# An antibody Fv against a bacterial plasmid stabilization system protein

## The binding surface

The antibody covers a patch of strands, helices and loops on its target, a bacterial plasmid stabilization system protein. The patch combines an exposed strand edge with hydrophobic side chains and scattered charges.

Target sequence: MYKRFYSLFSKDDLEKLEERERRQTILKIRQLTFPFPDSLNIKKMSGKSDLYRMKTGKIRVLFYIDHELKRIIIRKIGFRKDVYRKLKN

Starting Fv: VH: QVQLVQSGAEVKKPGASVKVSCKASGYTFRNADINWVRQATGQGLEWMGWMNPADGDTGYAQKFQGRVTMTRNTSISTAYMELSSLRSEDTAVYYCAREILISVDNLGDATGVWGQGTTVTVSS VL: QSVLTQPPSVSAAPGQKVTISCSGSSSILGKNSVYWYQQLPGTAPKLLIYSNSYRASGIPDRFSGSKSGTSATLGITGLQTGDEADYYCGTYDENSPQPAVFGGGTKLTVL

Predicted starting complex, target first:
């Protein structure tokens, strides 16, 4: 139902991961939809922009939700310190 | 369907400022960064900066730091780029562009959206 | 001076193949993905290739991209007169003091 998109930055982030972590992250991203499946580790980060974080192992995936167009926009992917260092809200 | 429509051409004198608008439609404005790129006649593309419509955060190319301001009005889905202390070298076409979005389920479904460009001429 | 180097021009006959190169340093192209834009005369740039080799929406498969080390290549086969345009490579590294750069552009002439 909700379509998922990478930003260019998040696609490039994904490609920089080691193969095992990249593969596992892709599998979790393909499960990402709304309502959120119980199996995904998701937390709301900011109320203003509907910013969320999904955890998979040591990797964080930051994304926005657009409920009007039913889209999920993946903004940043990486390890905890890398993802939050330049967080945009 | 996704569209960026820019304001019309401007003629300015050296030392003045110009403010170019970029109205978005066909997507949710706050969900994607807007970049500004300029191109002088017969020259290449020159990146000026980005602006995040969700919170108004920006990053400017060093060359323009101190002269450029990128803003938005979310209620009308419009981004703005203002360049001050204009010189003849600032004569160019100025583009807004939405960041590229790539479908997770179909990597061949990736879109970049550019405005039509705004010609700014700086002459005495 | 552009940090990404492209030939200023290339030419080929209709139906032929052409390649356009883009080279840079290991700290830029060695680390980061390349994207390619087409700019037809009097128009805004149009995305052709992203993440080194993926075609953007609506781009025919006669356009191709690759990257090896510090060099990237845009390939165009079956050249048409409508392909006459300027072509730009680009890259982005948000951790750089200048996070976005474009190559100087390559003018393709179709004879």
């Amino acid at each position: 139902m909700y379509k998922r998109f990478y930003s260019l930055f998040s696609k490039d982030d994904l490609e920089k991961l080691e193969e095992r972590e990249r593969r596992q992250t892709i599998l979790k991203i393909r499960q990402l939809t709304f309502p959120f499946p119980d199996s995904l580790n998701i937390k709301k980060m900011s109320g203003k922009s509907d910013l969320y974080r999904m955890k998979t192992g040591k990797i964080r995936v930051l994304f926005y939700i657009d409920h009007e167009l039913k889209r999920i926009i993946i903004r940043k992917i990486g390890f905890r310190k890398d993802v939050y260092r330049k967080l945009k809200n | 369907q996704v569209q960026l429509v820019q304001s019309g051409a401007e003629v300015k004198k050296p030392g003045a400022s110009v403010k170019v608008s970029c109205k978005a439609s066909g997507y949710t404005f706050r969900n994607a960064d807007i970049n500004w790129v300029r191109q002088a006649t017969g020259q290449g593309l020159e990146w000026m900066g980005w602006m995040n419509p969700a919170d108004g955060d920006t990053g400017y190319a060093q060359k323009f730091q101190g002269r450029v301001t990128m803003t938005r009005n979310t209620s009308i889905s419009t981004a703005y780029m203002e360049l001050s202390s204009l010189r003849s070298e600032d004569t160019a076409v100025y583009y807004c562009a939405r960041e590229i979005l790539i479908s997770v389920d179909n990597l061949g479904d990736a879109t970049g959206v550019w405005g039509q460009g705004t010609t700014v001429t700086v002459s005495s | 001076q552009s940090v990404l180097t492209q030939p200023p021009s290339v030419s080929a006959a209709p139906g032929q193949k052409v390649t356009i190169s883009c080279s840079g340093s290991s700290s830029i192209l060695g680390k980061n993905s390349v994207y390619w834009y087409q700019q037809l005369p009097g128009t805004a740039p149009k995305l052709l290739i992203y993440s080194n080799s993926y075609r953007a929406s609506g781009i025919p498969d006669r356009f191709s991209g690759s990257k090896s080390g510090t060099s990237a290549t845009l390939g165009i086969t079956g050249l048409q007169t409508g392909d006459e345009a300027d072509y730009y490579c680009g890259t982005y590294d948000e951790n750089s003091p200048q996070p976005a750069v474009f190559g100087g552009g390559t003018k393709l002439t179709v004879l």

All structures here are computed, and each edit's effect is inferred from the predicted interface, not measured. Numbering is sequential along each chain. Binder residues carry VH or VL, and all others belong to the target. Each step edits the template, the best design so far.

At the start, CDR-H3 runs along the strand edge, with VH I100, I102 and V104 making backbone hydrogen bonds to target L8, Y6 and R4, respectively.

## CDR-H3, CDR-H2 and the VL loops

Step 1. Is it correct to say that VH I100→W with VL N95→K outperforms the template?

Prediction: No, it underperforms and is set aside. In CDR-H3, tryptophan keeps isoleucine's backbone bond and packing with target L8, but VH L101 loses its packing against target S7, as does VH I102 against target Y6. In CDR-L3, lysine gives up asparagine's faint contact with target R85. The bulky ring may unsettle its neighbours, though either edit could be responsible.

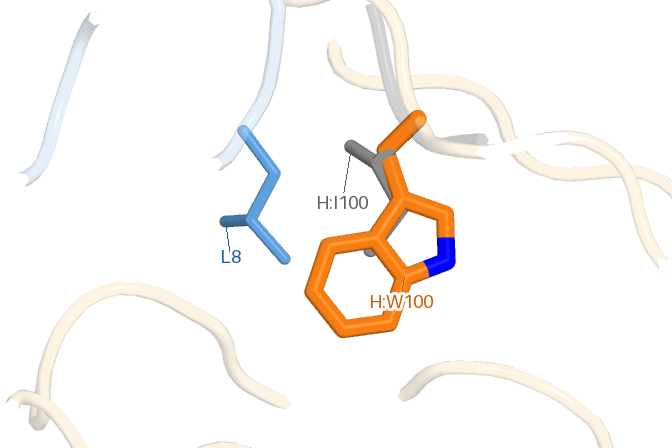
VH I100→W beside target L8, with the old side chain gray, the new one orange and the target blue. Here and below, any dashes link polar atoms that lie close in one sampled model; the text counts only contacts that most of the models share.

Step 2. Do VH W50→Y and VH A54→Y undermine what the template already does well?

Prediction: No, they build on it, and both CDR-H2 edits enter the template. VH A54 only grazes target Y64, whereas VH Y54 rests against target Y64 and S49 and hydrogen-bonds to the serine. VH Y50 just reaches target K86, where tryptophan has no steady contact. Filling the space beside target Y64 probably explains the gain, but neither edit is tested alone.

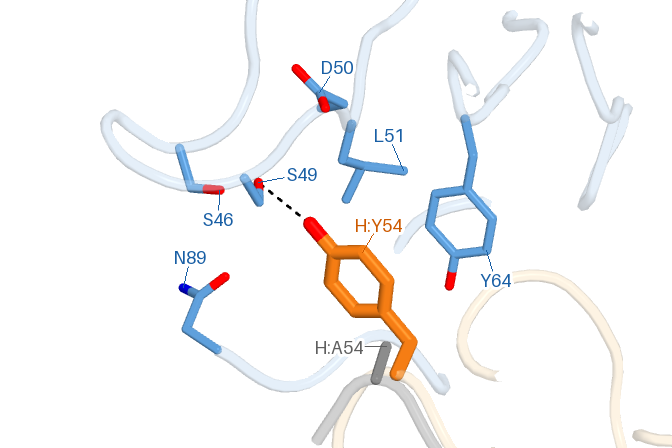
VH A54→Y among target S49, D50, L51 and Y64.

Step 3. What would you expect from VL Y54→R with VL N95→I?

Prediction: Expect weaker binding, so the template stays. In CDR-L2, a tyrosine that brushes target K11 becomes a positive charge close to that lysine, suggesting repulsion. VL I95 keeps a faint contact with target K76's fellow basic residue R85 but none with K76 itself, and VL E94 leaves target F9, so CDR-L3 may share the cost.

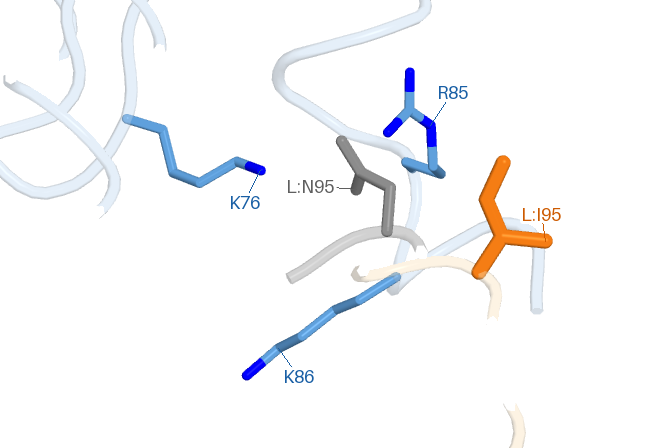
VL N95→I near target K76, R85 and K86.

Step 4. Do VH Y54→N and VH I102→V improve or worsen binding?

Prediction: They greatly worsen modelled binding and are dropped. VH N54 still meets target S49 and Y64, with its hydrogen bond moving to the latter. VH V102 keeps the backbone bond to target Y6 but loses isoleucine's packing against target Y6 and K11. Both side chains shrink, so reduced burial at either site is a plausible cause.

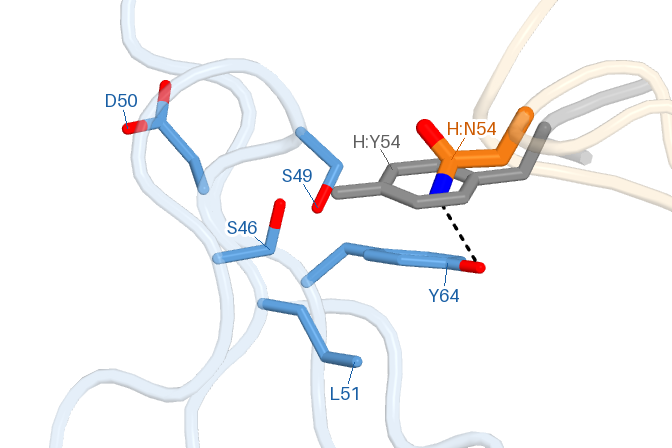
VH Y54→N near target S49, D50 and Y64.

## CDR-H1 and the strand edge

Step 5. Is it fair to say that VH N31→R with VL S96→N beats the template?

Prediction: No, performance is on par, and the template stands. In CDR-H1, VH N31 lies against target I73. Arginine instead forms a salt bridge with target D50, meets Y64 and D66, and hydrogen-bonds to the I65 backbone. VL position 96 makes no steady contact either way. The cost of desolvating and ordering arginine may offset its new interactions.

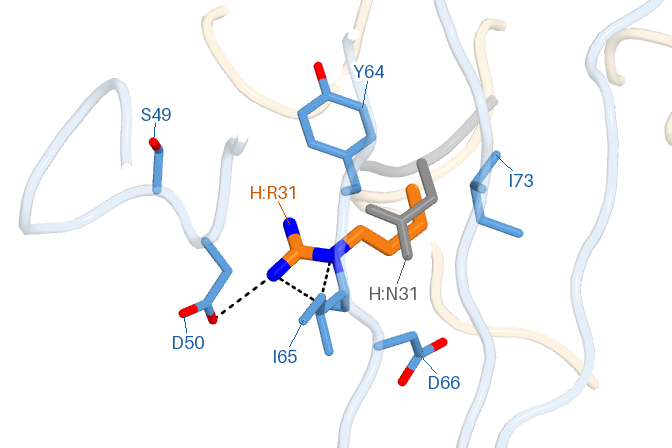
VH N31→R among target D50, Y64, I65, D66 and I73.

Step 6. Do VH Y27→L and VH E99→A undermine the template?

Prediction: Yes, severely, and neither is kept. Leucine in CDR-H1 sits more fully against target L69 than tyrosine does. However, alanine removes the salt bridge from VH E99 to target R75, while VH L101 leaves target S7 and VL Y92 leaves target L8. The base of CDR-H3 may be disturbed, or CDR-H1 may miss its tyrosine's support.

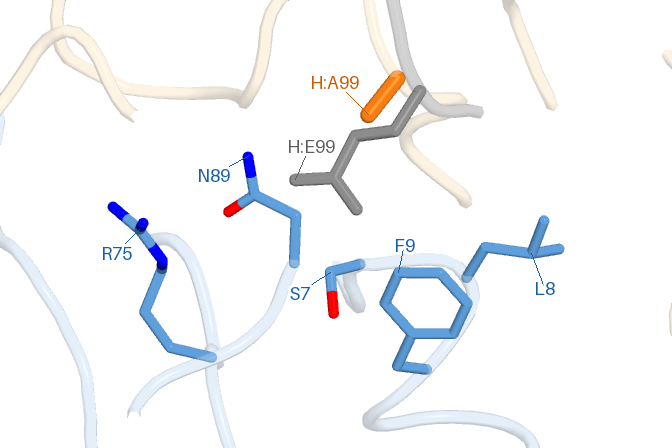
VH E99→A near target S7, L8, F9 and R75.

Step 7. What would you expect if VH L101→R were applied alone?

Prediction: Expect roughly unchanged binding, so leucine stays. Arginine retains the contacts with target F5 and I73, though not S7, and CDR-H1 loses some packing. Its long hydrocarbon stem probably stands in for leucine.

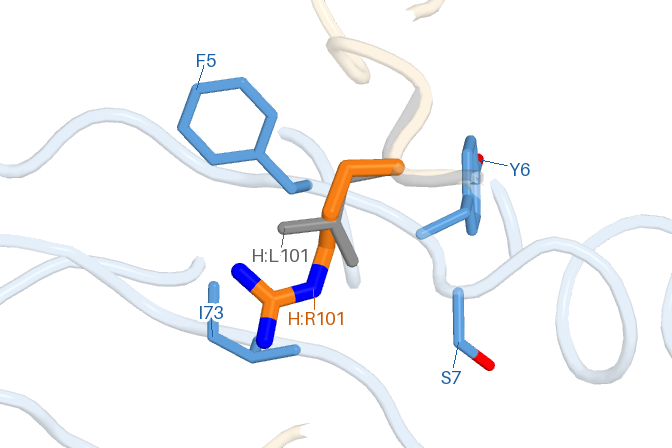
VH L101→R beside target F5, S7 and I73.

Step 8. Can you tell whether VH T28→V with VH S103→E helps or hurts?

Prediction: The pair hurts and is set aside. Valine in CDR-H1 keeps contact with target D66 and adds L69, but lacks the hydroxyl for threonine's hydrogen bond to D66. Glutamate in CDR-H3 lies against target F5, as serine does. VH Y54 also loses its hold on target S49. The missing hydrogen bonds may outweigh the added hydrophobic contact.

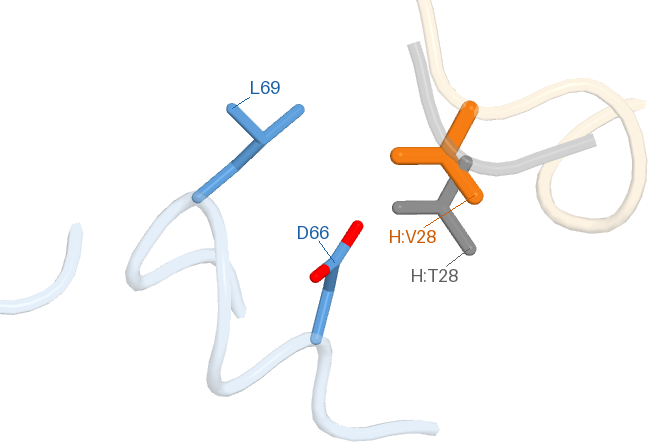
VH T28→V beside target D66 and L69.

## CDR-L1, CDR-H2 and the target helix

Step 9. Is it correct to say that VL N32→S outperforms the template?

Prediction: No, the two are level, and asparagine stays. This CDR-L1 residue only skims target K16 in the template, and the shorter serine has no lasting contact. There seems to be little to lose here.

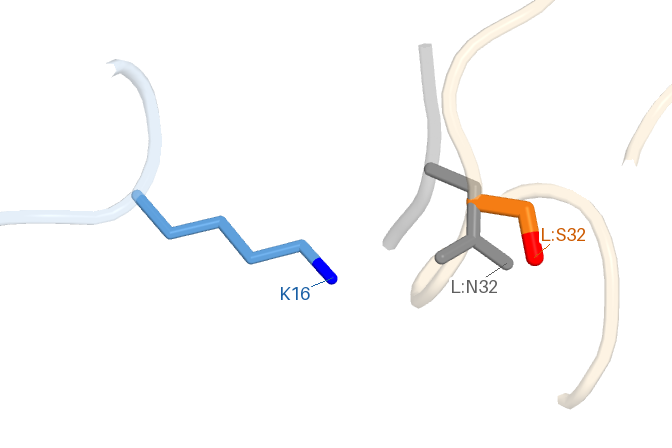
VL N32→S near target K16.

Step 10. Do VH D55→T and VL N32→L detract from the template?

Prediction: Yes, they do, and both are dropped. Neither side chain at VH position 55 in CDR-H2 steadily engages the target, and VL L32 loses only the marginal contact with target K16. The contacts do not explain this decline.

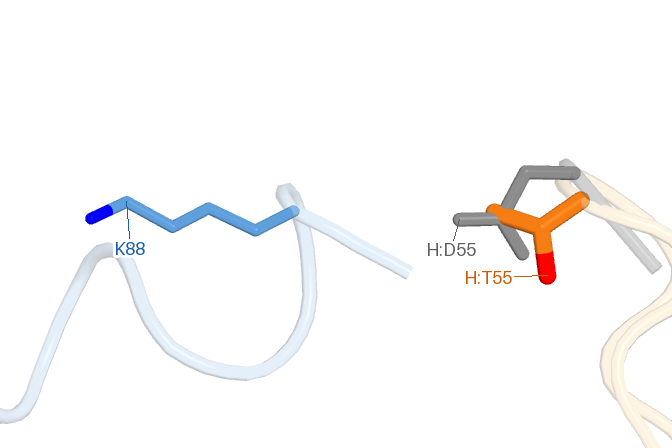
VH D55→T near target K88.

Step 11. What would you expect from VH Y50→H with VL Y35→I?

Prediction: Expect stronger binding, and both edits join the template. Histidine gives up a glancing contact with target K86. Isoleucine in CDR-L1 stays against target L8 but loses tyrosine's hydrogen bond to target D12. Meanwhile, VH I102 and VL Y50 gain contact with target L8. Smaller side chains may let the two domains close around that leucine, although the credit belongs to the pair.

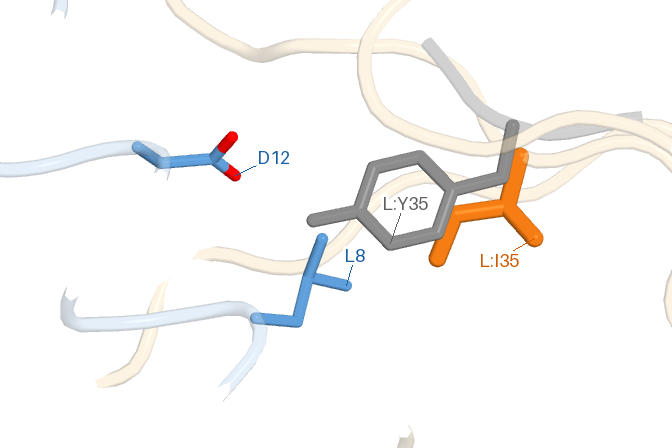
VL Y35→I beside target L8 and D12.

## The VH loops and the VL framework

Step 12. Does VH S103→D improve or worsen binding?

Prediction: Neither, as computed binding is about the same, and serine stays. Aspartate preserves the contact with target F5 and adds a salt bridge to target K3. Competition from water may leave that charge pair worth little.

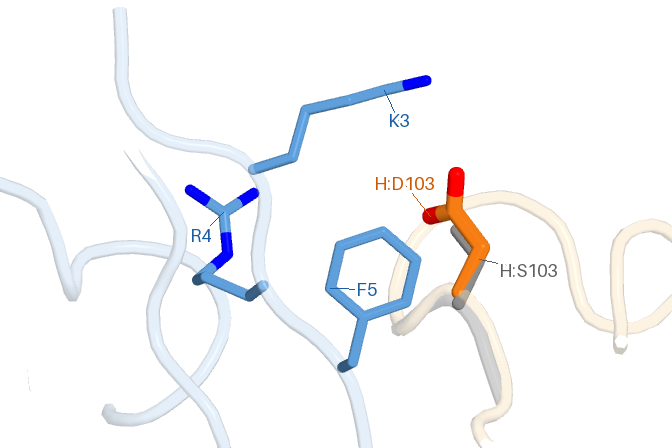
VH S103→D beside target K3, R4 and F5.

Step 13. Would you say that VH Y54→F outperforms the template?

Prediction: No, it is on par, and tyrosine stays. Both rings lie against target S49 and Y64. This single edit suggests that the hydroxyl is dispensable and the ring supplies the useful contact.

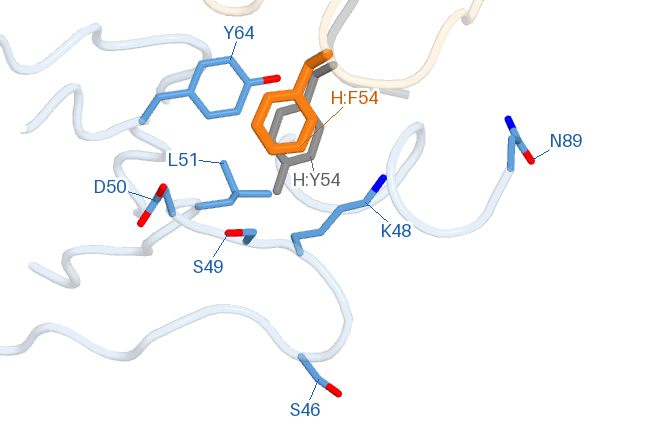
VH Y54→F among target K48, S49, D50 and Y64.

Step 14. Do VH D55→Q and VH L107→W undermine what the template does well?

Prediction: Yes, by a wide margin, so neither is kept. Glutamine, like aspartate, finds no steady partner. In CDR-H3, VH L107 rests against target K11, whereas tryptophan only grazes target R30. New contacts from VL Y92 to target D12 and VL P97 to target F9 do not compensate. The large ring may fit poorly in leucine's place, though its effect is not isolated.

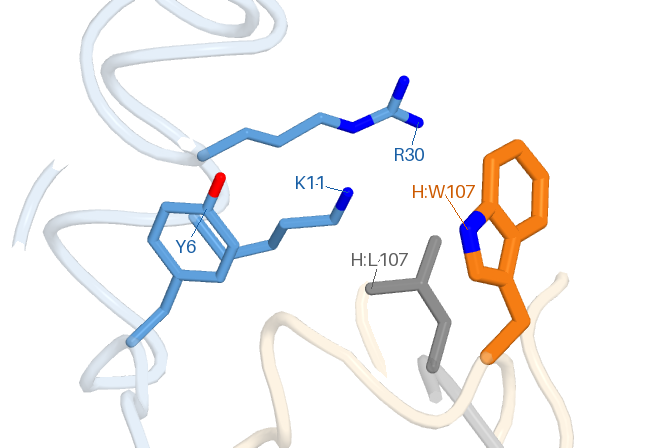
VH L107→W near target Y6, K11 and R30.

Step 15. What would you expect from VH L101→M with VH L107→G?

Prediction: Expect weaker binding, leaving the template unchanged. Methionine keeps leucine's contacts with target S7 and I73 and adds F5, while glycine loses target K11. As in step 14, a decline accompanies the loss of VH L107, which suggests that its packing matters. Glycine may also loosen the loop.

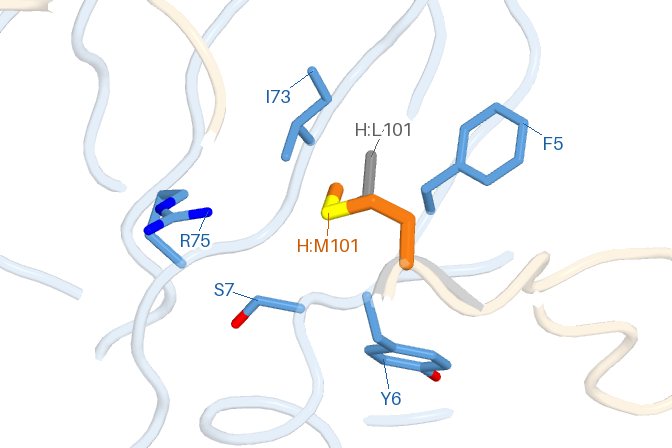
VH L101→M beside target F5, S7 and I73.

Step 16. Can you tell whether VH D55→F with VL Y50→L improves or worsens binding?

Prediction: The pair worsens modelled binding and is dropped. Phenylalanine reaches target L51 and L87, where aspartate has no steady contact. However, the VL framework edit removes tyrosine's contact with target L8, VH T28 loses packing against target D66, and VH R98 approaches the like charge of target R71. Any of these could outweigh the new packing.

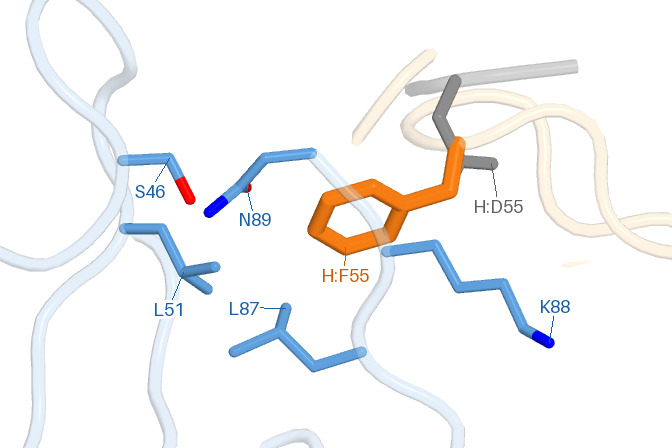
VH D55→F near target L51, L87 and K88.

Step 17. Is it correct to say that VH N31→F outperforms the template?

Prediction: Yes, and it becomes the template. Asparagine touches target Y64 and I73, while phenylalanine also covers D50, I65 and D66. Arginine reaches much the same patch in step 5 without a gain, so a rigid, nonpolar ring seems to suit it better. The salt bridge from VH E99 to target R75 disappears here, which cautions against blaming step 6 on that bridge alone.

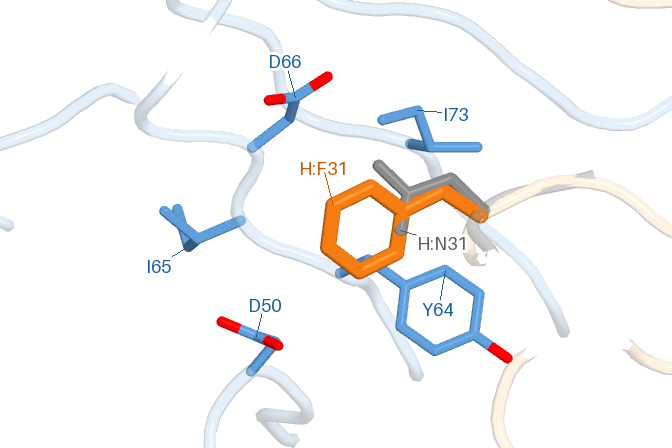
VH N31→F among target D50, Y64, I65, D66 and I73.

## The whole interface

The best design carries VH N31→F, VH W50→H, VH A54→Y and VL Y35→I. It ranks far above the start, and its interface is predicted with confidence.

Final Fv: VH: QVQLVQSGAEVKKPGASVKVSCKASGYTFRFADINWVRQATGQGLEWMGHMNPYDGDTGYAQKFQGRVTMTRNTSISTAYMELSSLRSEDTAVYYCAREILISVDNLGDATGVWGQGTTVTVSS VL: QSVLTQPPSVSAAPGQKVTISCSGSSSILGKNSVIWYQQLPGTAPKLLIYSNSYRASGIPDRFSGSKSGTSATLGITGLQTGDEADYYCGTYDENSPQPAVFGGGTKLTVL

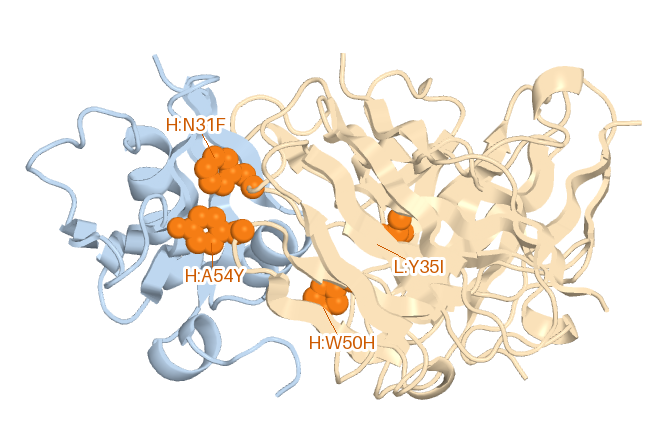
The final complex, with the target pale blue, the binder pale orange and side chains that differ from the start as orange spheres.

The predictions favor a binder that pairs with the target's strand edge through the backbones of VH I100, I102 and V104, and surrounds target L8 with side chains such as VL I35, Y50 and Y92. They favor aromatic rings beside target Y64: phenylalanine at VH position 31, and tyrosine or phenylalanine at VH position 54. Leucine appears to suit VH position 107, against target K11.

Polar partners frame this packing. VH T28 hydrogen-bonds to target D66, and VL S33, S51 and Y92 to target D12. VH R30, D33 and D57 pair with target D50, R75 and K86, respectively, and VH D105 with target R4 and R30. VH L101→R, VH S103→D and VL N32→S are tolerated without predicted benefit.

The warnings all come from paired edits and are therefore less certain. The predictions disfavor enlarging VH I100, trimming VH E99 or I102, replacing VH L107 or VL Y50, removing the VH T28 hydroxyl, and placing positive charge beside target K11. They also favor leaving VH D55 and VL N95 alone, since every pair that changes either fares worse, despite their sparse contacts.